User: What surface does this minibinder cover on its target, an AcrR-family DNA-binding transcriptional regulator from Actinomycetes?

Target: MILRVAERLFSERSIDAVSTREILKESGVNPAAIHYHFGSKPNLVEALLEARMSHLTERQDHWLRAVESAEAPEASEVIACFTRPITEIAHEPNGEFTVRFLAEAANHPGFMESYLAKSAAVFDRKLAAVSRITPGLTQDQRVAWTRFASTLAFRILGSRIYTSESGRHLPEIPKLEDQVAWFLRAAIPGGEA

Starting binder: DKDEIISFAFRLLAIIVKILLKKIKKIDDDDDDGGDDIEEFINDMDKRINEIVEIFEELIEKL

Backbone model:
């Protein structure tokens, strides 16, 4: 499918570096298919972003519901809402392409606003969860922490730069996930640091 | 050793986030119209956090 090919190419190089011609060539479809279905490269990227954000949101919803139903959630359970959705998708077949694409779109000048709009409801739920484990913080501090934690979790866990083909440079994703969780806990005032 | 550099990078990032949260507290405590300033500060710091992560990635790749 055109979207799956585009996702892989964007994750391997970048959104800006991959042309629609390249996507067409790799997918083997008629050049008119992209124009007919999407109209333009930005529309193709938006369609991919919407589909993959929907997938991410479903995983985030699973973890958030567990915290929201708890009487007194632990900090580790709230932090899992930032890390587990990413690592679970990354372990799916071709899931590394999905998390890399989402991480790039979240910081791309042309798509960042769309990403933020699509993630706003989940952000509010994350913020509510964070508020339950941070009674000593102001609301602005909770917003900032939630924003920074979201960025850091995605940027670190959504990148394959930390692992090489040889496997000699970085810990496996499960170990990296544990390190990110530790860092997020330590970054809360009153935590270890 | 790469594991030591990664651990150091995470400890440094945790300290940076704590410092940023303290700065936000100070802005809140200053009764001046902090709402727009805080949002801009958070956005600027989020961008810089992304830049810091890029620097660590580049350093680790060169090892």
């Amino acid at each position: 499918m055109i979207l799956r090919v585009a996702e892989r190419l964007f994750s391997e190089r970048s959104i800006d570096a991959v042309s629609t011609r390249e996507i067409l060539k790799e997918s083997g479809v008629n050049p008119a298919a992209i124009h007919y279905h999407f109209g333009s490269k930005p529309n193709l990227v938006e369609a991919l972003l919407e589909a993959r954000m929907s997938h991410l949101t479903e995983r985030q919803d699973h973890w958030l519901r567990a915290v929201e139903s708890a009487e007194a959630p632990e900090a580790s359970e709230v932090i899992a809402c930032f890390t587990r959705p990413i690592t679970e998708i990354a372990h799916e077949p071709n899931g590394e392409f999905t998390v890399r694409f989402l991480a790039e779109a979240a910081n791309h000048p042309g798509f960042m606003e769309s990403y933020l709009a699509k993630s706003a409801a989940v952000f509010d739920r994350k913020l509510a969860a964070v508020s339950r484990i941070t009674p000593g913080l102001t609301q602005d501090q909770r917003v900032a922490w939630t924003r920074f934690a979201s960025t850091l979790a995605f940027r670190i866990l959504g990148s394959r730069i930390y692992t090489s083909e040889s496997g000699r440079h970085l810990p496996e994703i499960p170990k990296l996930e544990d390190q990110v969780a530790w860092f997020l806990r330590a970054a809360i005032p009153g935590g270890e640091a | 050793d790469k594991d030591e550099i990664i651990s150091f990078a995470f400890r440094l990032l945790a300290i940076i986030v704590k410092i940023l949260l303290k700065k936000i507290k100070k802005i809140d405590d200053d009764d001046d119209d902090g709402g727009d300033d805080i949002e801009e500060f958070i956005n600027d710091m989020d961008k810089r956090i992304n830049e810091i992560v890029e620097i660590f990635e580049e350093l680790i790749e060169k090892l």

Model: Its two helices cover a largely hydrophobic, helical surface around the target's Phe148, Leu152, Ile156 and Phe183, bordered by Asp140, Arg147 and Arg155. Throughout, residues numbered above 100 are the target's and the rest are the binder's. All structures and outcomes here are computed, so experiments might show something different.

User: With the starting design as the incumbent, the best so far, what does the swap N43Q do?

Model: Predicted binding is unchanged. Asn43, on the binder's second helix, hydrogen-bonds to Arg147, while the longer glutamine finds no lasting partner. That bond appears dispensable, and the incumbent stays.

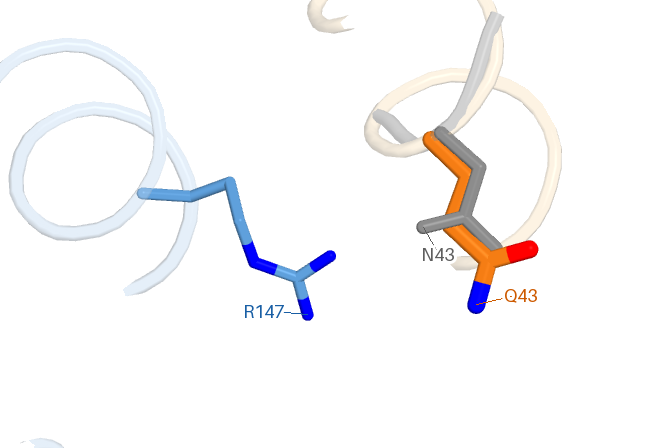
N43Q beside target Arg147, with the old side chain gray, the new one orange and the target residue blue. Each close-up shows one of several predicted models, with close polar atoms joined by dashes; some don't hold up in repeat predictions, and the text doesn't count them.

User: What about L21A, on the first helix?

Model: It is a predicted loss. Leu21 rests against Gln141, Trp145 and Pro189, with a backbone hydrogen bond to Gln141. Alanine touches only Ala187, the binder shifts, and Phe10 loses some contacts. Leucine's bulk probably helps position the whole helix.

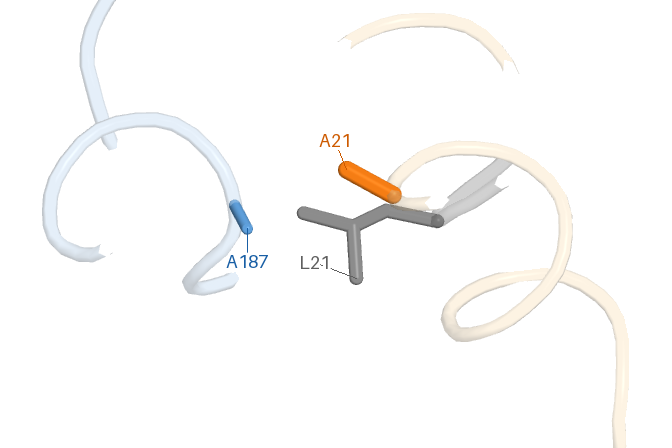
L21A near target Ala187, with the old binder laid onto the new pose.

User: And F10R with L13M?

Model: This is expected to be a far weaker binder. On the first helix, Phe10 nestles among Ile156, Leu176, Gln179, Val180 and Phe183, while Leu13 meets Leu152 and Phe183. The variant cannot be placed reliably. Burying arginine's charge is a plausible cause, though methionine may contribute.

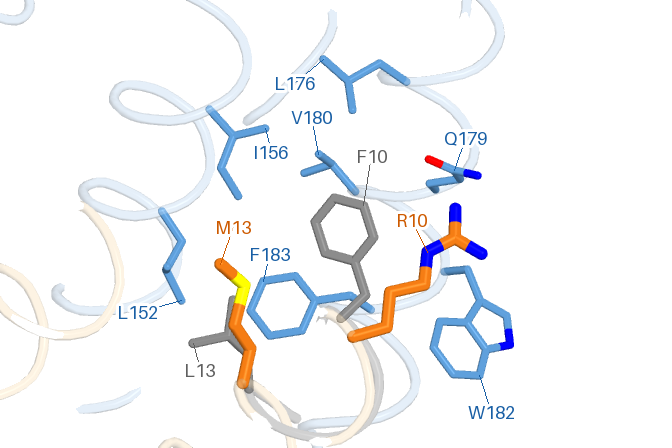
F10R and L13M laid onto the earlier pose, near target Leu152, Ile156 and Phe183.

User: How do L21I and I49V fare together?

Model: Predicted binding is sharply reduced. Ile49, on the second helix, lies against Phe148 and Leu152, but the variant has no dependable pose. Valine shortens that side chain, and isoleucine branches closer to the backbone than Leu21. Shape may therefore matter at either site, even with hydrophobicity preserved.

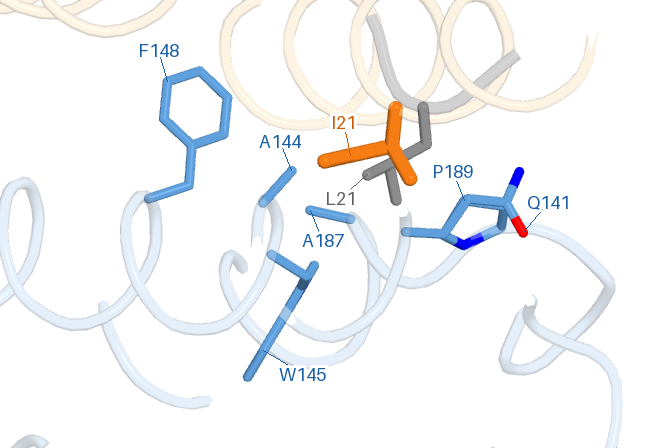
L21I among target Gln141, Trp145 and Pro189.

User: What happens with E57F?

Model: This step is a predicted gain and becomes the incumbent. Glu57, late in the second helix, forms a salt bridge with Arg155 and touches Ile161. Phenylalanine instead lies against Arg155, Ile156 and Arg160. Covering isoleucine and the arginines' nonpolar stems apparently outweighs the lost charge pair.

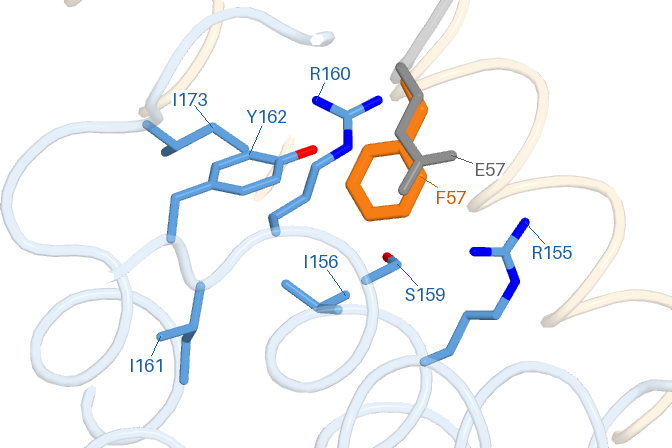
E57F beside target Arg155, Ile156, Arg160 and Ile161.

User: Building on that, what of S7H with L13E?

Model: The pair is computed to be highly unfavorable. Ser7 only grazes Gln179, Leu13 contacts Phe183, and no trustworthy placement emerges after the swaps. A carboxylate facing that nonpolar patch seems the likelier problem, but its effect is not isolated.

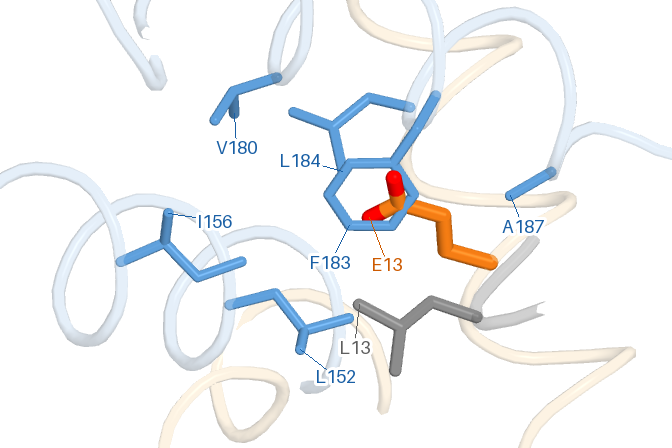
L13E laid onto the earlier pose, near target Leu152 and Phe183.

User: And N50M?

Model: It is about level by the score, so it is not kept. Asn50, midway along the second helix, touches Asn107. Methionine also reaches Thr151, but the added contact seems to count for little.

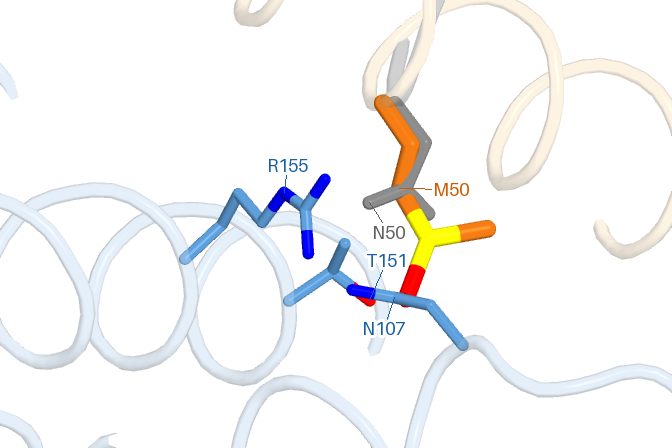
N50M with target Asn107, Thr151 and Arg155.

User: What does L21E with F57Y give?

Model: A large predicted loss. With the binder's placement uncertain, the new contacts are unknown. Glutamate would bring charge into Leu21's niche by Ala144 and Trp145, which is probably costly, although tyrosine's added hydroxyl near Arg155 and Ile156 could also matter.

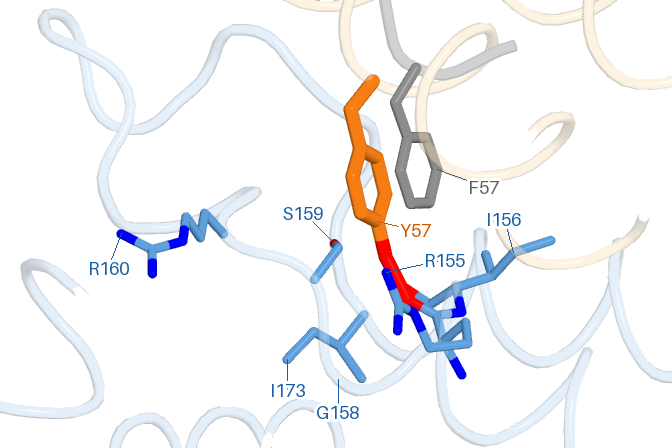
F57Y near target Arg155, Ile156 and Arg160.

User: How does I49T compare?

Model: It is inferior by the score. Threonine keeps isoleucine's contact with Leu152 but loses Phe148, and nearby Asp46 packs less against Arg147 and Thr151. A smaller, polar side chain seems to cover this hydrophobic patch poorly.

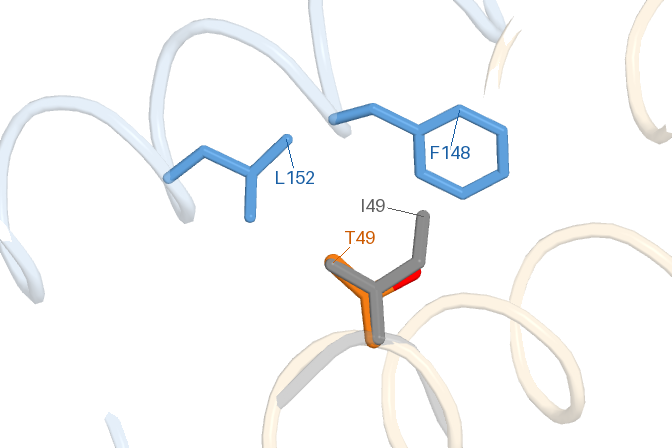
I49T facing target Phe148 and Leu152.

User: What about N43D with I49L?

Model: Predicted binding is improved, and both swaps join E57F in the incumbent. Aspartate turns the hydrogen bond with Arg147 into a salt bridge. Leucine retains Phe148 and Leu152, perhaps fitting them more comfortably. Either swap, or both, could be responsible.

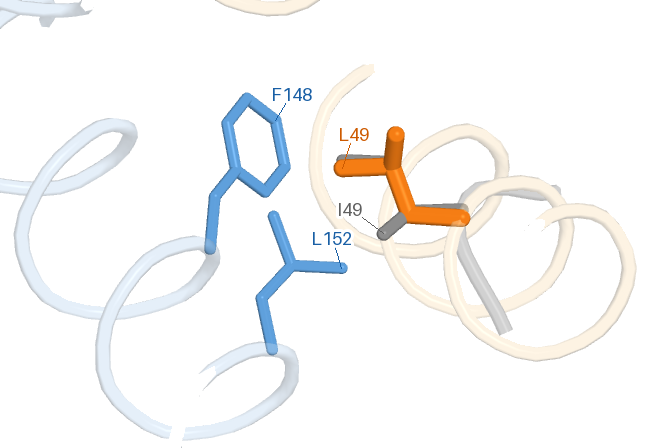
I49L facing target Phe148 and Leu152.

User: From there, what does M45R do?

Model: It is expected to make a much weaker binder. Met45, on the second helix, covers Phe148. Arginine leaves that ring and sits beside Arg147, while Ile42 loses its hold on Ala144 and Arg147. Charge repulsion probably compounds the lost packing.

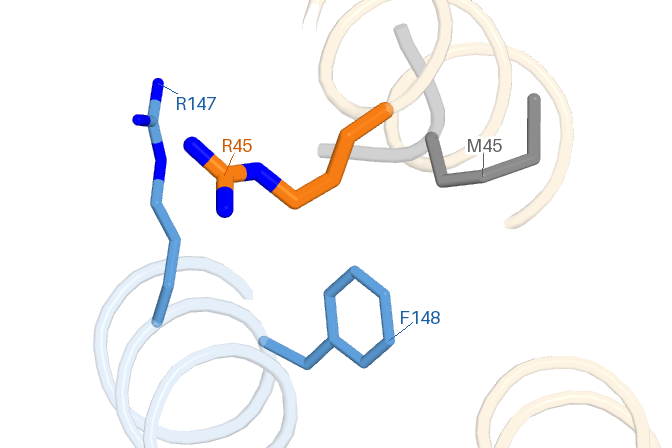
M45R beside target Arg147 and Phe148.

User: And F10W with D46E?

Model: The step is computed to be neutral, leaving the incumbent in place. Tryptophan occupies much of Phe10's site, trading Val180 for Trp182 and hydrogen-bonding to Gln179. Glutamate preserves Asp46's salt bridge to Arg147 and hydrogen bond to Thr151. Both seem to conserve the relevant chemistry.

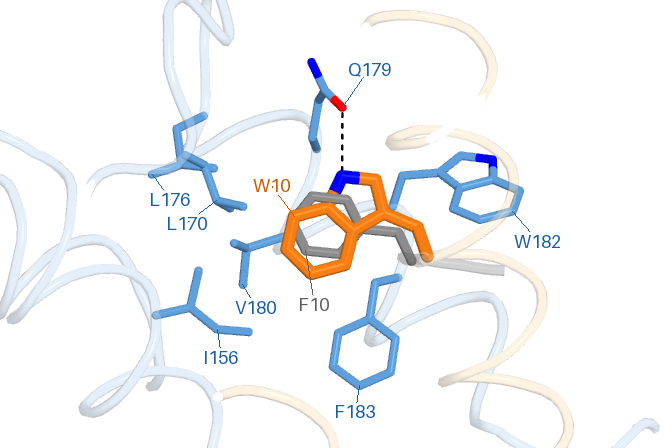
F10W among target Ile156, Gln179, Trp182 and Phe183.

User: How does N50M fare on this incumbent?

Model: Predicted binding is again unchanged. Methionine replaces a hydrogen bond to Asn107 with packing against Asn107 and Thr151, apparently an even exchange, so Asn50 stays.

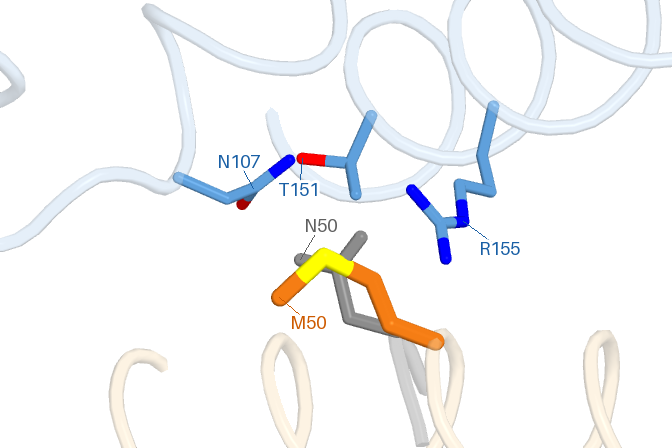
N50M near target Asn107, Thr151 and Arg155.

User: What follows from D43A with L49H?

Model: The variant is far inferior by the score. Alanine gives up the Arg147 salt bridge, and histidine touches Thr151 in place of Phe148 and Leu152. Ile42 and Asp46 also lose Phe148. Both the missing charge pair and the poorer coverage of that ring may contribute.

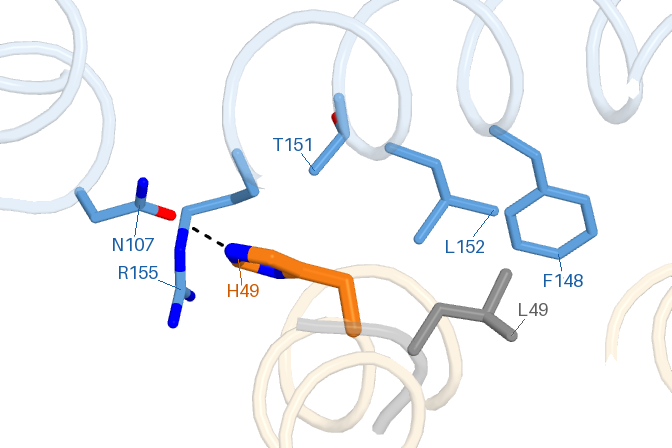
L49H near target Phe148, Thr151 and Leu152.

User: And F10W with E54D?

Model: There is no appreciable predicted change, and neither swap is kept. Tryptophan again hydrogen-bonds to Gln179, but loses Leu176 and Val180. On the second helix, aspartate maintains Glu54's salt bridge with Arg155.

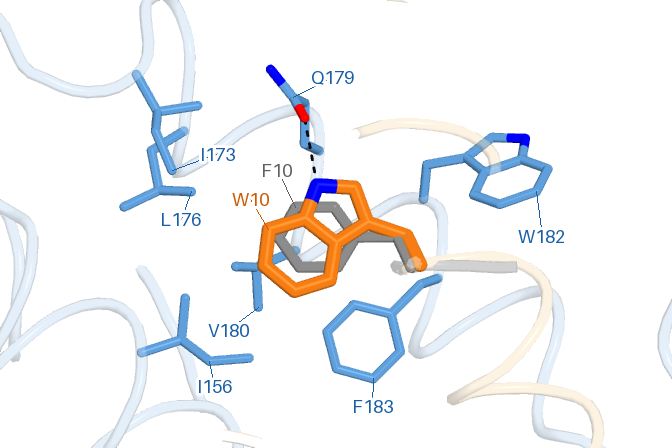
F10W with target Ile156, Leu176, Gln179 and Phe183.

User: What about F10Y with A14I?

Model: Predicted binding is reduced. Tyrosine loses Leu176 and Val180. Ala14 sits against Phe183, Ala186 and Ala187, whereas isoleucine trades Ala187 for Trp182, which Arg11 no longer touches. The previous step loses the same position 10 contacts without penalty, so tyrosine's hydroxyl or crowding at position 14 is a likelier explanation.

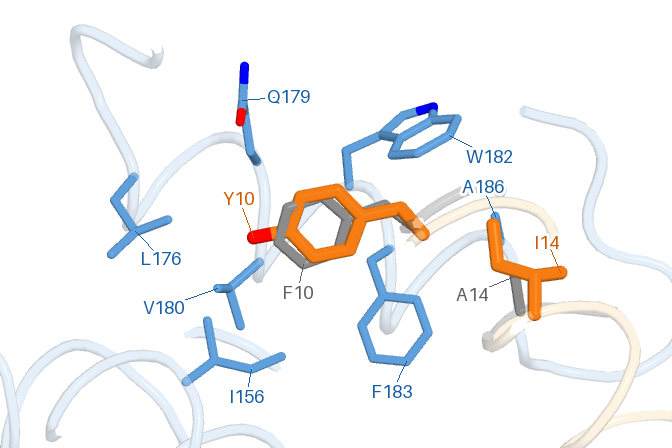
F10Y and A14I near target Ile156, Trp182, Phe183 and Ala186.

User: How do I38R and F57S turn out?

Model: They bring a large predicted loss. Early in the second helix, arginine keeps Ile38's contact with Asp140 and adds a salt bridge. Serine gives up Phe57's packing against Ile156 and merely brushes Ser159 and Ile161. A cost from removing the ring would fit the E57F result, though arginine may share the blame.

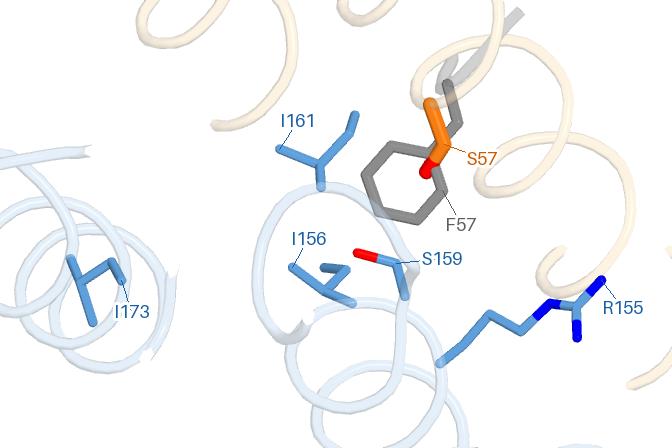
F57S near target Ile156, Ser159 and Ile161.

User: And E54D alone?

Model: It roughly ties by the score, so Glu54 remains. The shorter acid still pairs with Arg155, suggesting that either length serves.

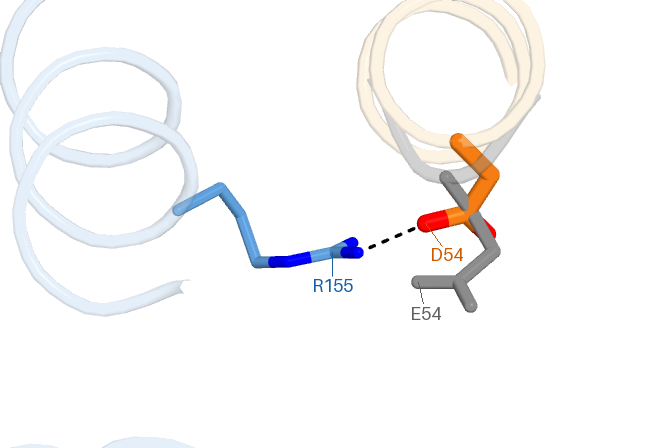
E54D beside target Arg155.

User: Which design comes out best, and what does this target want from a binder?

Model: The incumbent carrying N43D, I49L and E57F is expected to be a far stronger binder than the start, and its interface is modelled with confidence.

Final binder: DKDEIISFAFRLLAIIVKILLKKIKKIDDDDDDGGDDIEEFIDDMDKRLNEIVEIFFELIEKL

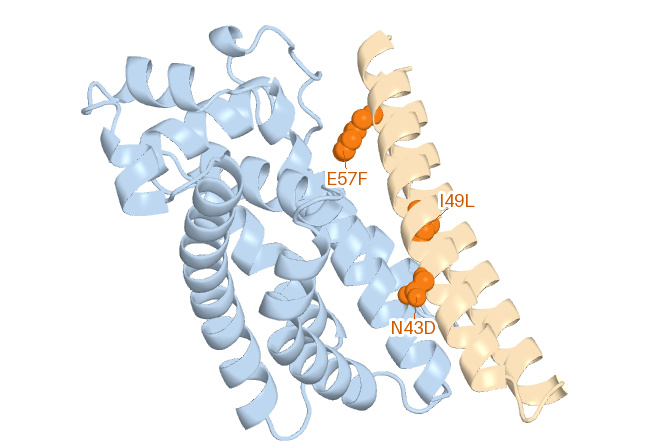
The final complex, with the target pale blue, the binder pale orange and the side chains from N43D, I49L and E57F as orange spheres.

On the binder's first helix, the predictions favor phenylalanine at position 10, with tryptophan apparently tolerated, and leucine at 21 against the target's Trp145. Leu13 and the small Ala14 seem worth keeping against Phe183, though that evidence comes from paired swaps.

On the second helix, they favor hydrophobic Met45 and Leu49 over the target's Phe148 and Leu152 patch, and phenylalanine at 57 against Ile156, the only swap to give a predicted gain alone. Acids suit the bordering arginines, with positions 43 and 46 facing Arg147 and 54 facing Arg155. Position 50 accepts asparagine or methionine.

The predictions argue against putting charged or polar side chains at the hydrophobic positions, shrinking those anchors, or placing a positive charge beside Arg147. An extra contact alone does not guarantee better predicted binding.